The target was a short subunit dehydrogenase from an unclassified Streptomyces.

Target sequence: MTATTTDRRVIVVTGVSSGFGSLAAGALAAAGHTVYAGMRATADRNAPRVAELAALAAADGVDVRGIEMDVQDQVSVDAAIDRIVAERGRLDAVVHNAGHMTLGPAEAFTPEQLAALYDVNVLSTQRVNRAALPHLRRRCRSGAPLGLPGPSRRETNRS

Starting nanobody (VHH), numbered sequentially along the chain: QVQLVESGGGLVQAGGSLRLSCAASGILNDILRMGWYRQAPGKERELVAGIYLVNDRAYYADSVKGRFTISRDNAKNTVYLQMNSLKPEDTAVYYCAAFRGLAPSPAYWGQGTQVTVSS

Here is the predicted structure of the unmutated complex.
């Protein structure tokens, strides 16, 4: 069975300004999902990237767009999640990419520099999870099957 | 690190068909999309068709929809452009292109193959 448009999900990928996050966001968009590509400085140094994504989405017929999200800043994360939910009414999944890095030698870092690495690589996922989780839990509670017409869905009694 | 080699161009009468091939070699693990572009004399290079390598989702310029089909053979790392119902305005050099991720510009271009459609 080929997936249909009723299987579309609203997904945010963190840290998509370049690199690996771009591949992940692209693959999800190709699958027909609505993808928010999280990045910093979207009104400044990454404004061209936001415009490029909009042009790509139009040309390729995929649903991907940039969104301001600094995973080191809870206010920024909360605003991004709130905007997604305001625009789409849902958030189905988070792909944590912003804190993905290979740990290198950290012996020369000051304690402040090490705290910053821990913040971006470890605490970031907690900020995004705390913002996203209420919306993900709401989706789970409303998914029970009740014999509705249309495509079959797998429903679970998860809390 | 990626080489793209086009083939299959030539001269064909209006209404005819051609099939272009683009063989890709090298390190392809960060290539998300491949596609075909064309450049007619005195014009800018323009999109013809593209394909996402993860699931073969295809997209087309409006001018070729219904006439051209892009596809690929995973085993051969080859992308094809089947061109049917050719028109003189399809005359151009056709280039294969490959993109890293969601990059707006191709990372790699082939050398091009000439397609000429006679009246």

Every structure described here, and every gain, loss or neutral effect, was computed rather than measured.

The first variant was R33G+V54I. Binder R33 had rested against target L56 and formed a salt bridge with target D60, while binder V54 touched target A27. The pair was predicted to be very harmful. No reliable binding pose emerged. Losing the salt bridge was a plausible cause, although the bulkier isoleucine could also have contributed.

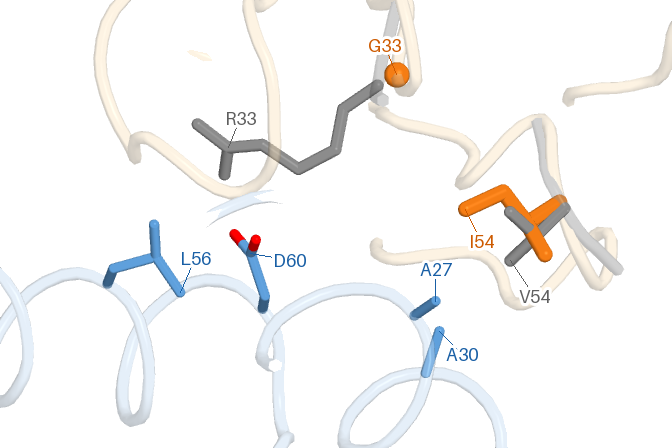
R33G+V54I laid onto the baseline pose, with old side chains gray, new ones orange, and target A27, A30, L56 and D60 blue. Here and below, any dashes link polar atoms that lie close in one sampled model; the text goes by what most predictions agree on, which may be fewer bonds.

G101T replaced a CDR3 glycine that only grazed target S22 and L23. This variant was predicted to bind much worse and could not be placed on the target with confidence. Such faint contacts suggested that glycine mattered for its small size or for the backbone shapes it allows.

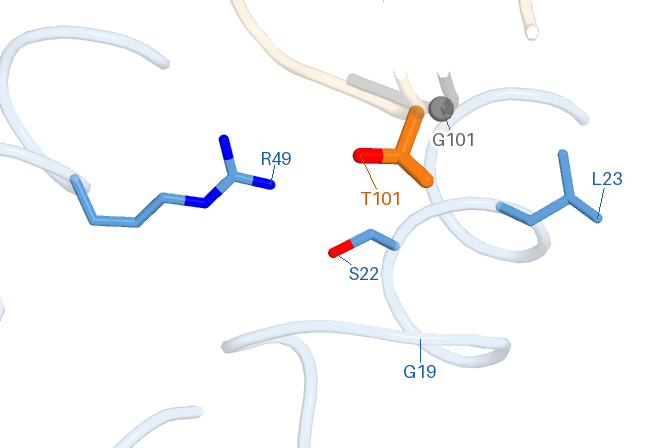
G101T with target G19, S22, L23 and R49.

Next came L102I+P104E. Binder L102 had nestled among target S22, A25, G26, L53 and L56, its backbone hydrogen-bonded to target S22 and R49. Binder P104 lay against target E52. Together the changes were predicted to be harmful. I102 kept most of the packing and reached target V64, and new contacts appeared at binder L32 and A103. However, the hydrogen bond to target R49 and binder R33's salt bridge disappeared, and E104 made only glancing contact. Placing a glutamate near acidic target E52 may have hurt, as may isoleucine's different branching.

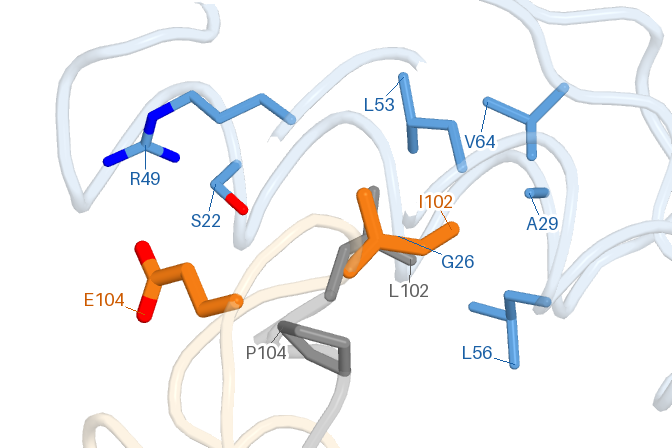
L102I+P104E with target S22, G26, A29, R49, L53, L56 and V64.

L32Y+Y52F altered a CDR1 leucine touching target G26 and a CDR2 tyrosine that contacted target A30, D60 and V62, with a hydrogen bond to D60. The variant was predicted to bind far worse, and its pose was uncertain. Phenylalanine cannot make that hydrogen bond, and a ring at binder position 32 may have crowded the target helix.

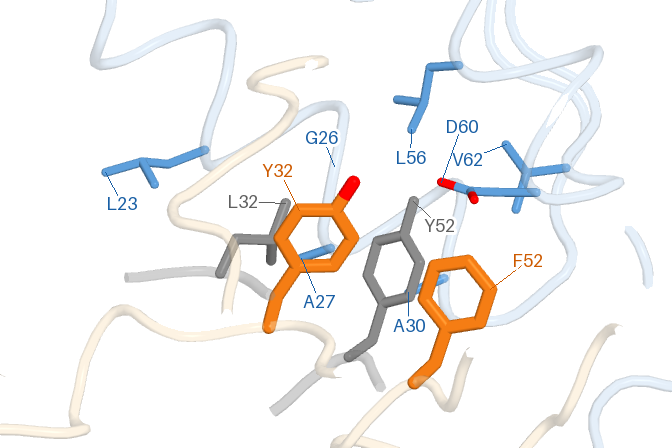
L32Y+Y52F with target L23, G26, A27, A30, L56, D60 and V62.

L102F enlarged the binder leucine seated between the target helix carrying S22, A25 and G26 and the one carrying L53 and L56. On its own, this change was predicted to be strongly harmful. No convincing complex formed, perhaps because the rigid ring did not fit a space that suited leucine.

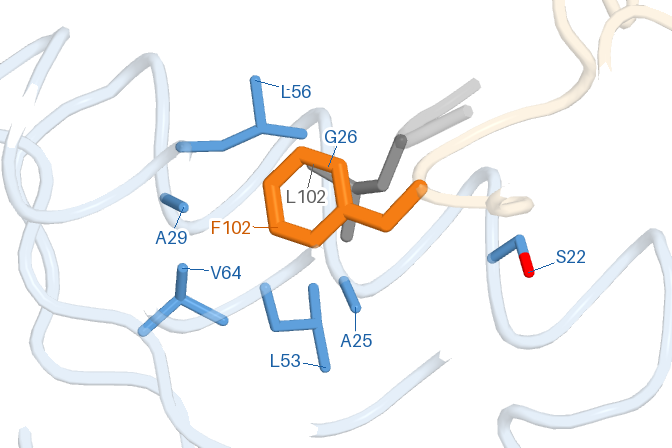
L102F with target S22, A25, G26, A29, L53, L56 and V64.

In N29S+R100Y, the binder asparagine had only brushed target L23, and the arginine had no persistent partner on the target. The combination was predicted to bind worse. Neither new residue made steady contact, so the contacts did not explain the decline.

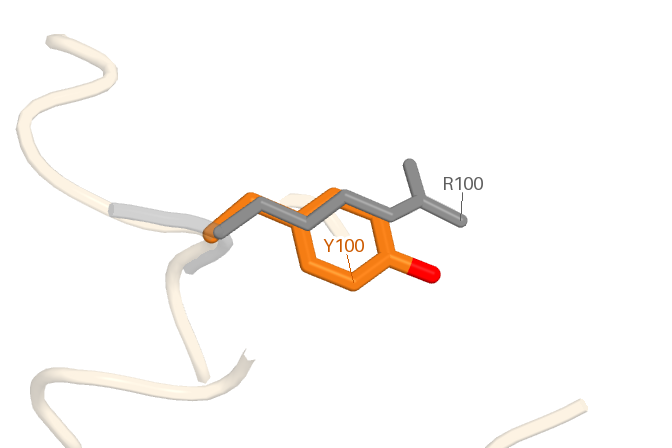
R100Y, with no target residue near enough to draw.

V54A+R57Y changed CDR2, where V54 touched target A27 and R57 lay across target A30 and V62 while hydrogen-bonding to the target backbone at G61. This was predicted to be very harmful, leaving no dependable pose. Alanine offers less packing surface, and tyrosine probably could not reproduce arginine's backbone bond, but the two effects were not separated.

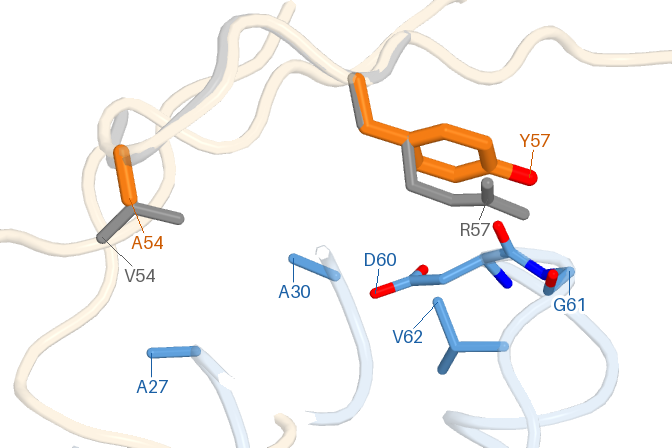
V54A+R57Y laid onto the baseline pose, with target A27, A30, D60, G61 and V62.

R33Y+N55M replaced the arginine that met target L56 and D60, along with an asparagine that touched target A30 and hydrogen-bonded to its backbone. The variant was predicted to bind much worse and had no clear docking position. Each change removed the group responsible for a polar interaction, so either could have been the cause.

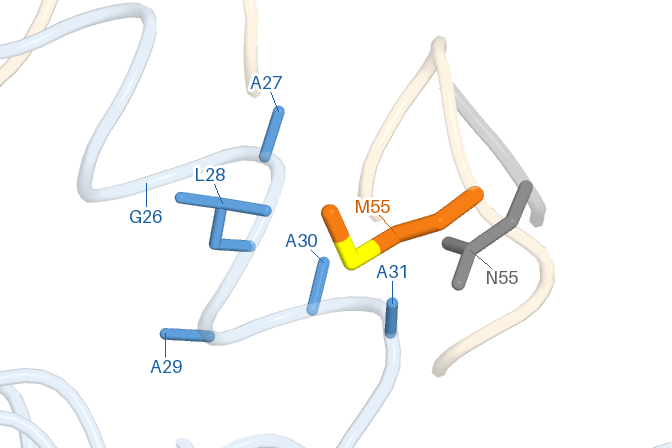
N55M laid onto the baseline pose, with target residues G26 through A31.

Y59G+L102N exchanged the binder tyrosine leaning on target D60 and the leucine lodged between the target helices. The changes were predicted to be severely harmful, and no trustworthy pose was found. A polar amide probably suited the leucine's largely nonpolar site poorly, while glycine left no side chain to cover target D60.

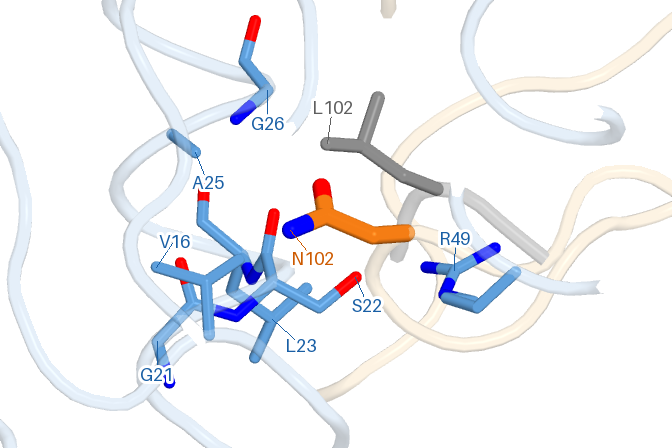
L102N laid onto the baseline pose, with target V16, G21, S22, L23, A25, G26 and R49.

Y59L+G101S again altered the tyrosine beside target D60, this time with the glycine that skimmed target S22 and L23. It was predicted to bind far worse, with its placement unresolved. The result echoed G101T and fitted a need for glycine at binder position 101, though Y59L could not be cleared of a role.

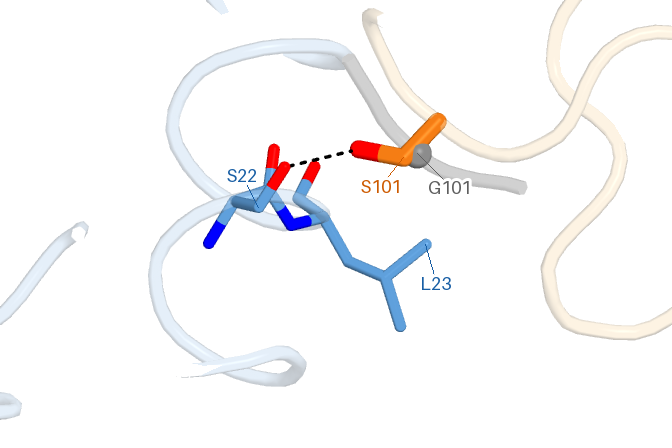
G101S with target S22 and L23.

Y59N+P104L changed the binder residues that rested on target D60 and E52, respectively. This variant was predicted to bind better and replaced the starting design as the baseline. N59 stayed against target D60 and added a hydrogen bond to it. L104 kept the contact with target E52 and extended to A55 and L56 on the same helix. Broader nonpolar packing was a plausible source of the gain, as was the new hydrogen bond.

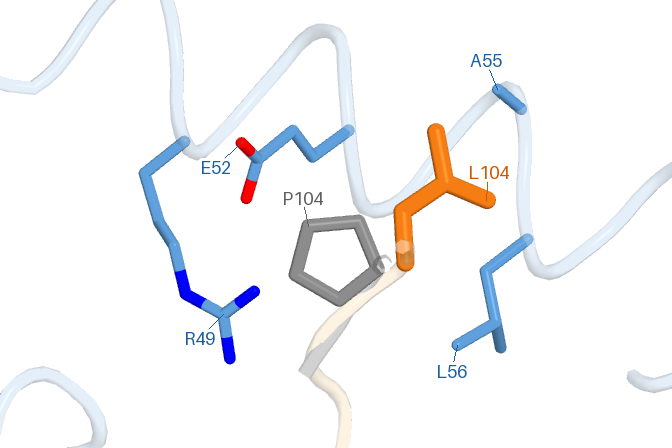
P104L with target R49, E52, A55 and L56.

On that baseline, R33F+L104I replaced the arginine touching target L56 and paired with target D60, and the leucine spanning target E52, A55 and L56. The pair was predicted to be very harmful and gave no reliable complex. Loss of the salt bridge again seemed a likely factor, although isoleucine might also have fitted the helix less well.

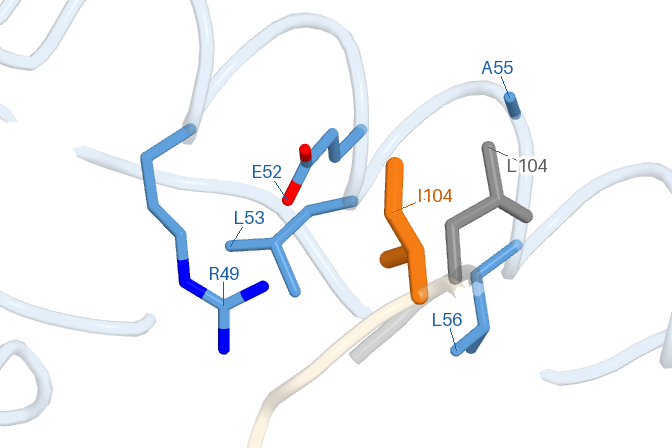
L104I laid onto the baseline pose, with target R49, E52, L53, A55 and L56.

D30I+R33P involved a binder aspartate that scarcely reached target L23 and the same salt-bridging arginine. The variant was predicted to bind much worse, again without a credible pose. Besides removing the charge, proline may have distorted the backbone. The share due to D30I was unknown.

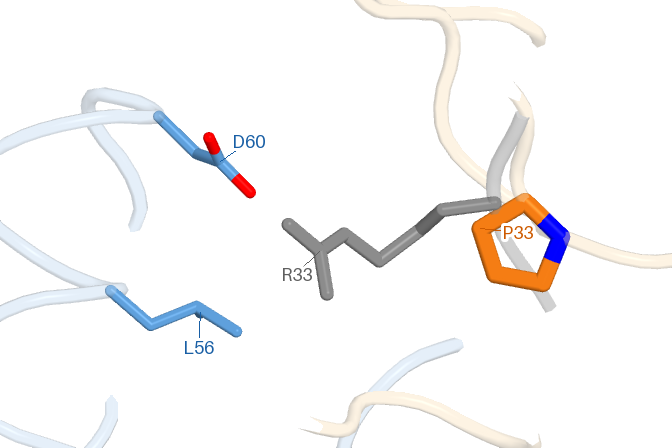
R33P laid onto the baseline pose, with target L56 and D60.

N59F replaced the binder asparagine that touched and hydrogen-bonded to target D60. The change was predicted to be helpful and was carried into the baseline. F59 still lay against target D60 but made no hydrogen bond. With binder R33 and Y52 available as polar partners for that carboxylate, a broad ring may have been worth more than another hydrogen bond donor.

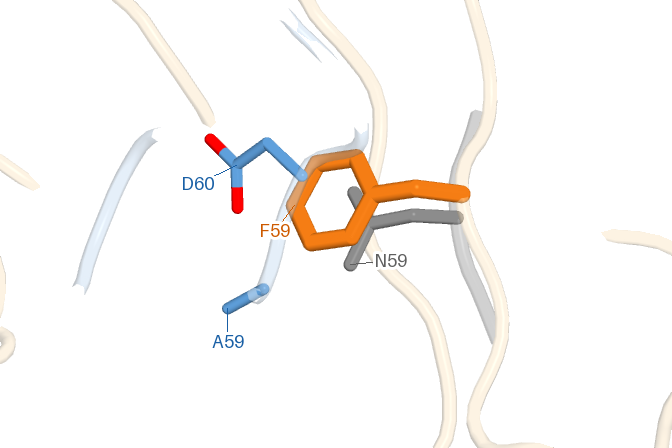
N59F with target A59 and D60.

D30A+F59Y trimmed the binder aspartate at the fringe of target L23 and restored the hydroxyl to the ring beside target D60. The combination was predicted to be strongly harmful. A30 of the binder still grazed target L23, and Y59 still met target D60, so the contacts gave no explanation. Either the hydroxyl or the lost aspartate could have mattered.

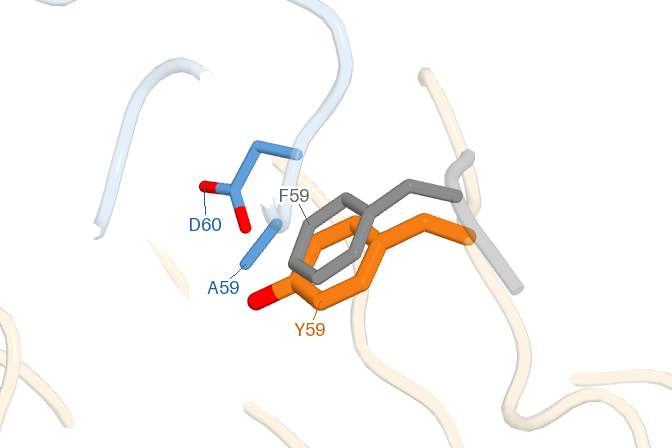
F59Y with target A59 and D60.

N29D put a negative charge on a CDR1 residue in faint contact with target L23. It was predicted to be harmless but of no clear benefit, and the baseline kept N29. The aspartate was just as peripheral, which probably explained the neutral result.

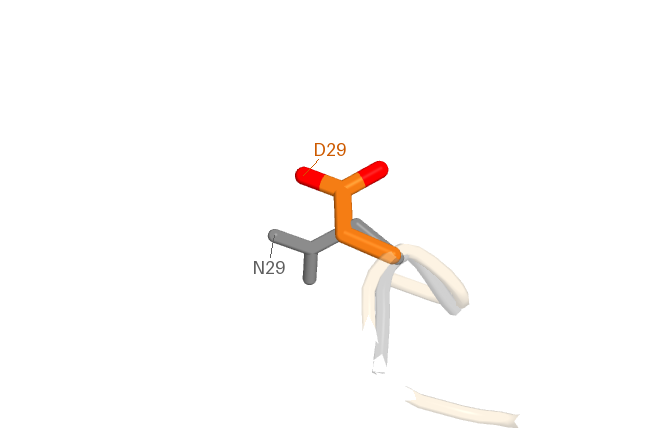
N29D, with no target residue near enough to draw.

F99L+A103R changed CDR3, where F99 had no lasting target contact and A103 lightly touched target R49, E52 and L56. The variant was predicted to bind better, and both changes were kept. L99 still made no steady contact, while R103 lay along target R49 and E52 and formed a salt bridge with the latter. That pairing and the added packing may have outweighed repulsion from target R49, though an indirect effect of F99L could not be excluded.

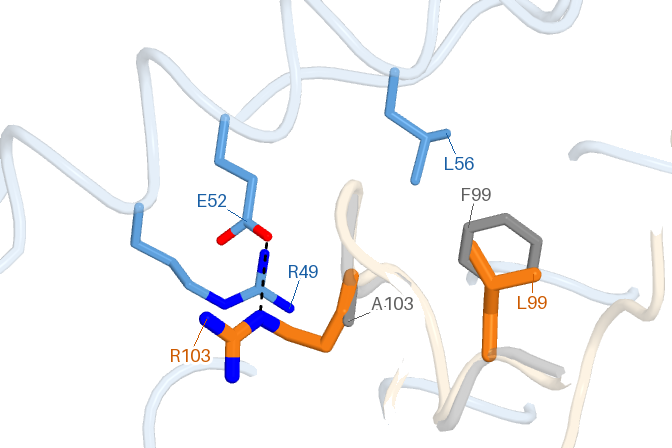
F99L+A103R with target R49, E52 and L56.

The best design overall was therefore Y59F+F99L+A103R+P104L. It had a confidently modelled interface and was predicted to bind far better than the starting nanobody.

Final sequence: QVQLVESGGGLVQAGGSLRLSCAASGILNDILRMGWYRQAPGKERELVAGIYLVNDRAFYADSVKGRFTISRDNAKNTVYLQMNSLKPEDTAVYYCAALRGLRLSPAYWGQGTQVTVSS

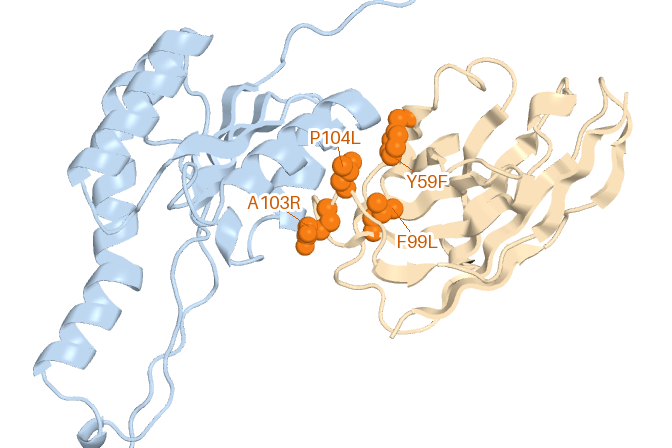
The final complex, with the target pale blue, the binder pale orange, and the side chains of Y59F+F99L+A103R+P104L as orange spheres.

Against this target, the predictions favored a binder that set a medium-sized aliphatic side chain, L102, between the two helices, with backbone hydrogen bonds to target S22 and R49. Beside it, the best design placed a cation at 103 to pair with target E52 and a leucine at 104 to cover target A55 and L56, although neither was tested alone.

The other focus was target D60, which received a salt bridge from binder R33, a hydrogen bond from binder Y52 and aromatic packing from binder position 59, where phenylalanine was preferred to asparagine. Binder N55 and R57 supplied hydrogen bonds to the target backbone at A30 and G61, while the aliphatic binder residues L32 and V54 covered target L23, G26 and A27.

The clearest changes to avoid were threonine in place of binder G101 and phenylalanine in place of binder L102, each predicted to be very harmful alone. On the weaker evidence of paired changes, the predictions also favored keeping binder D30, R33 and the CDR2 hydrogen bond donors Y52, N55 and R57, and avoiding a polar side chain at 102 or an acidic one at 104.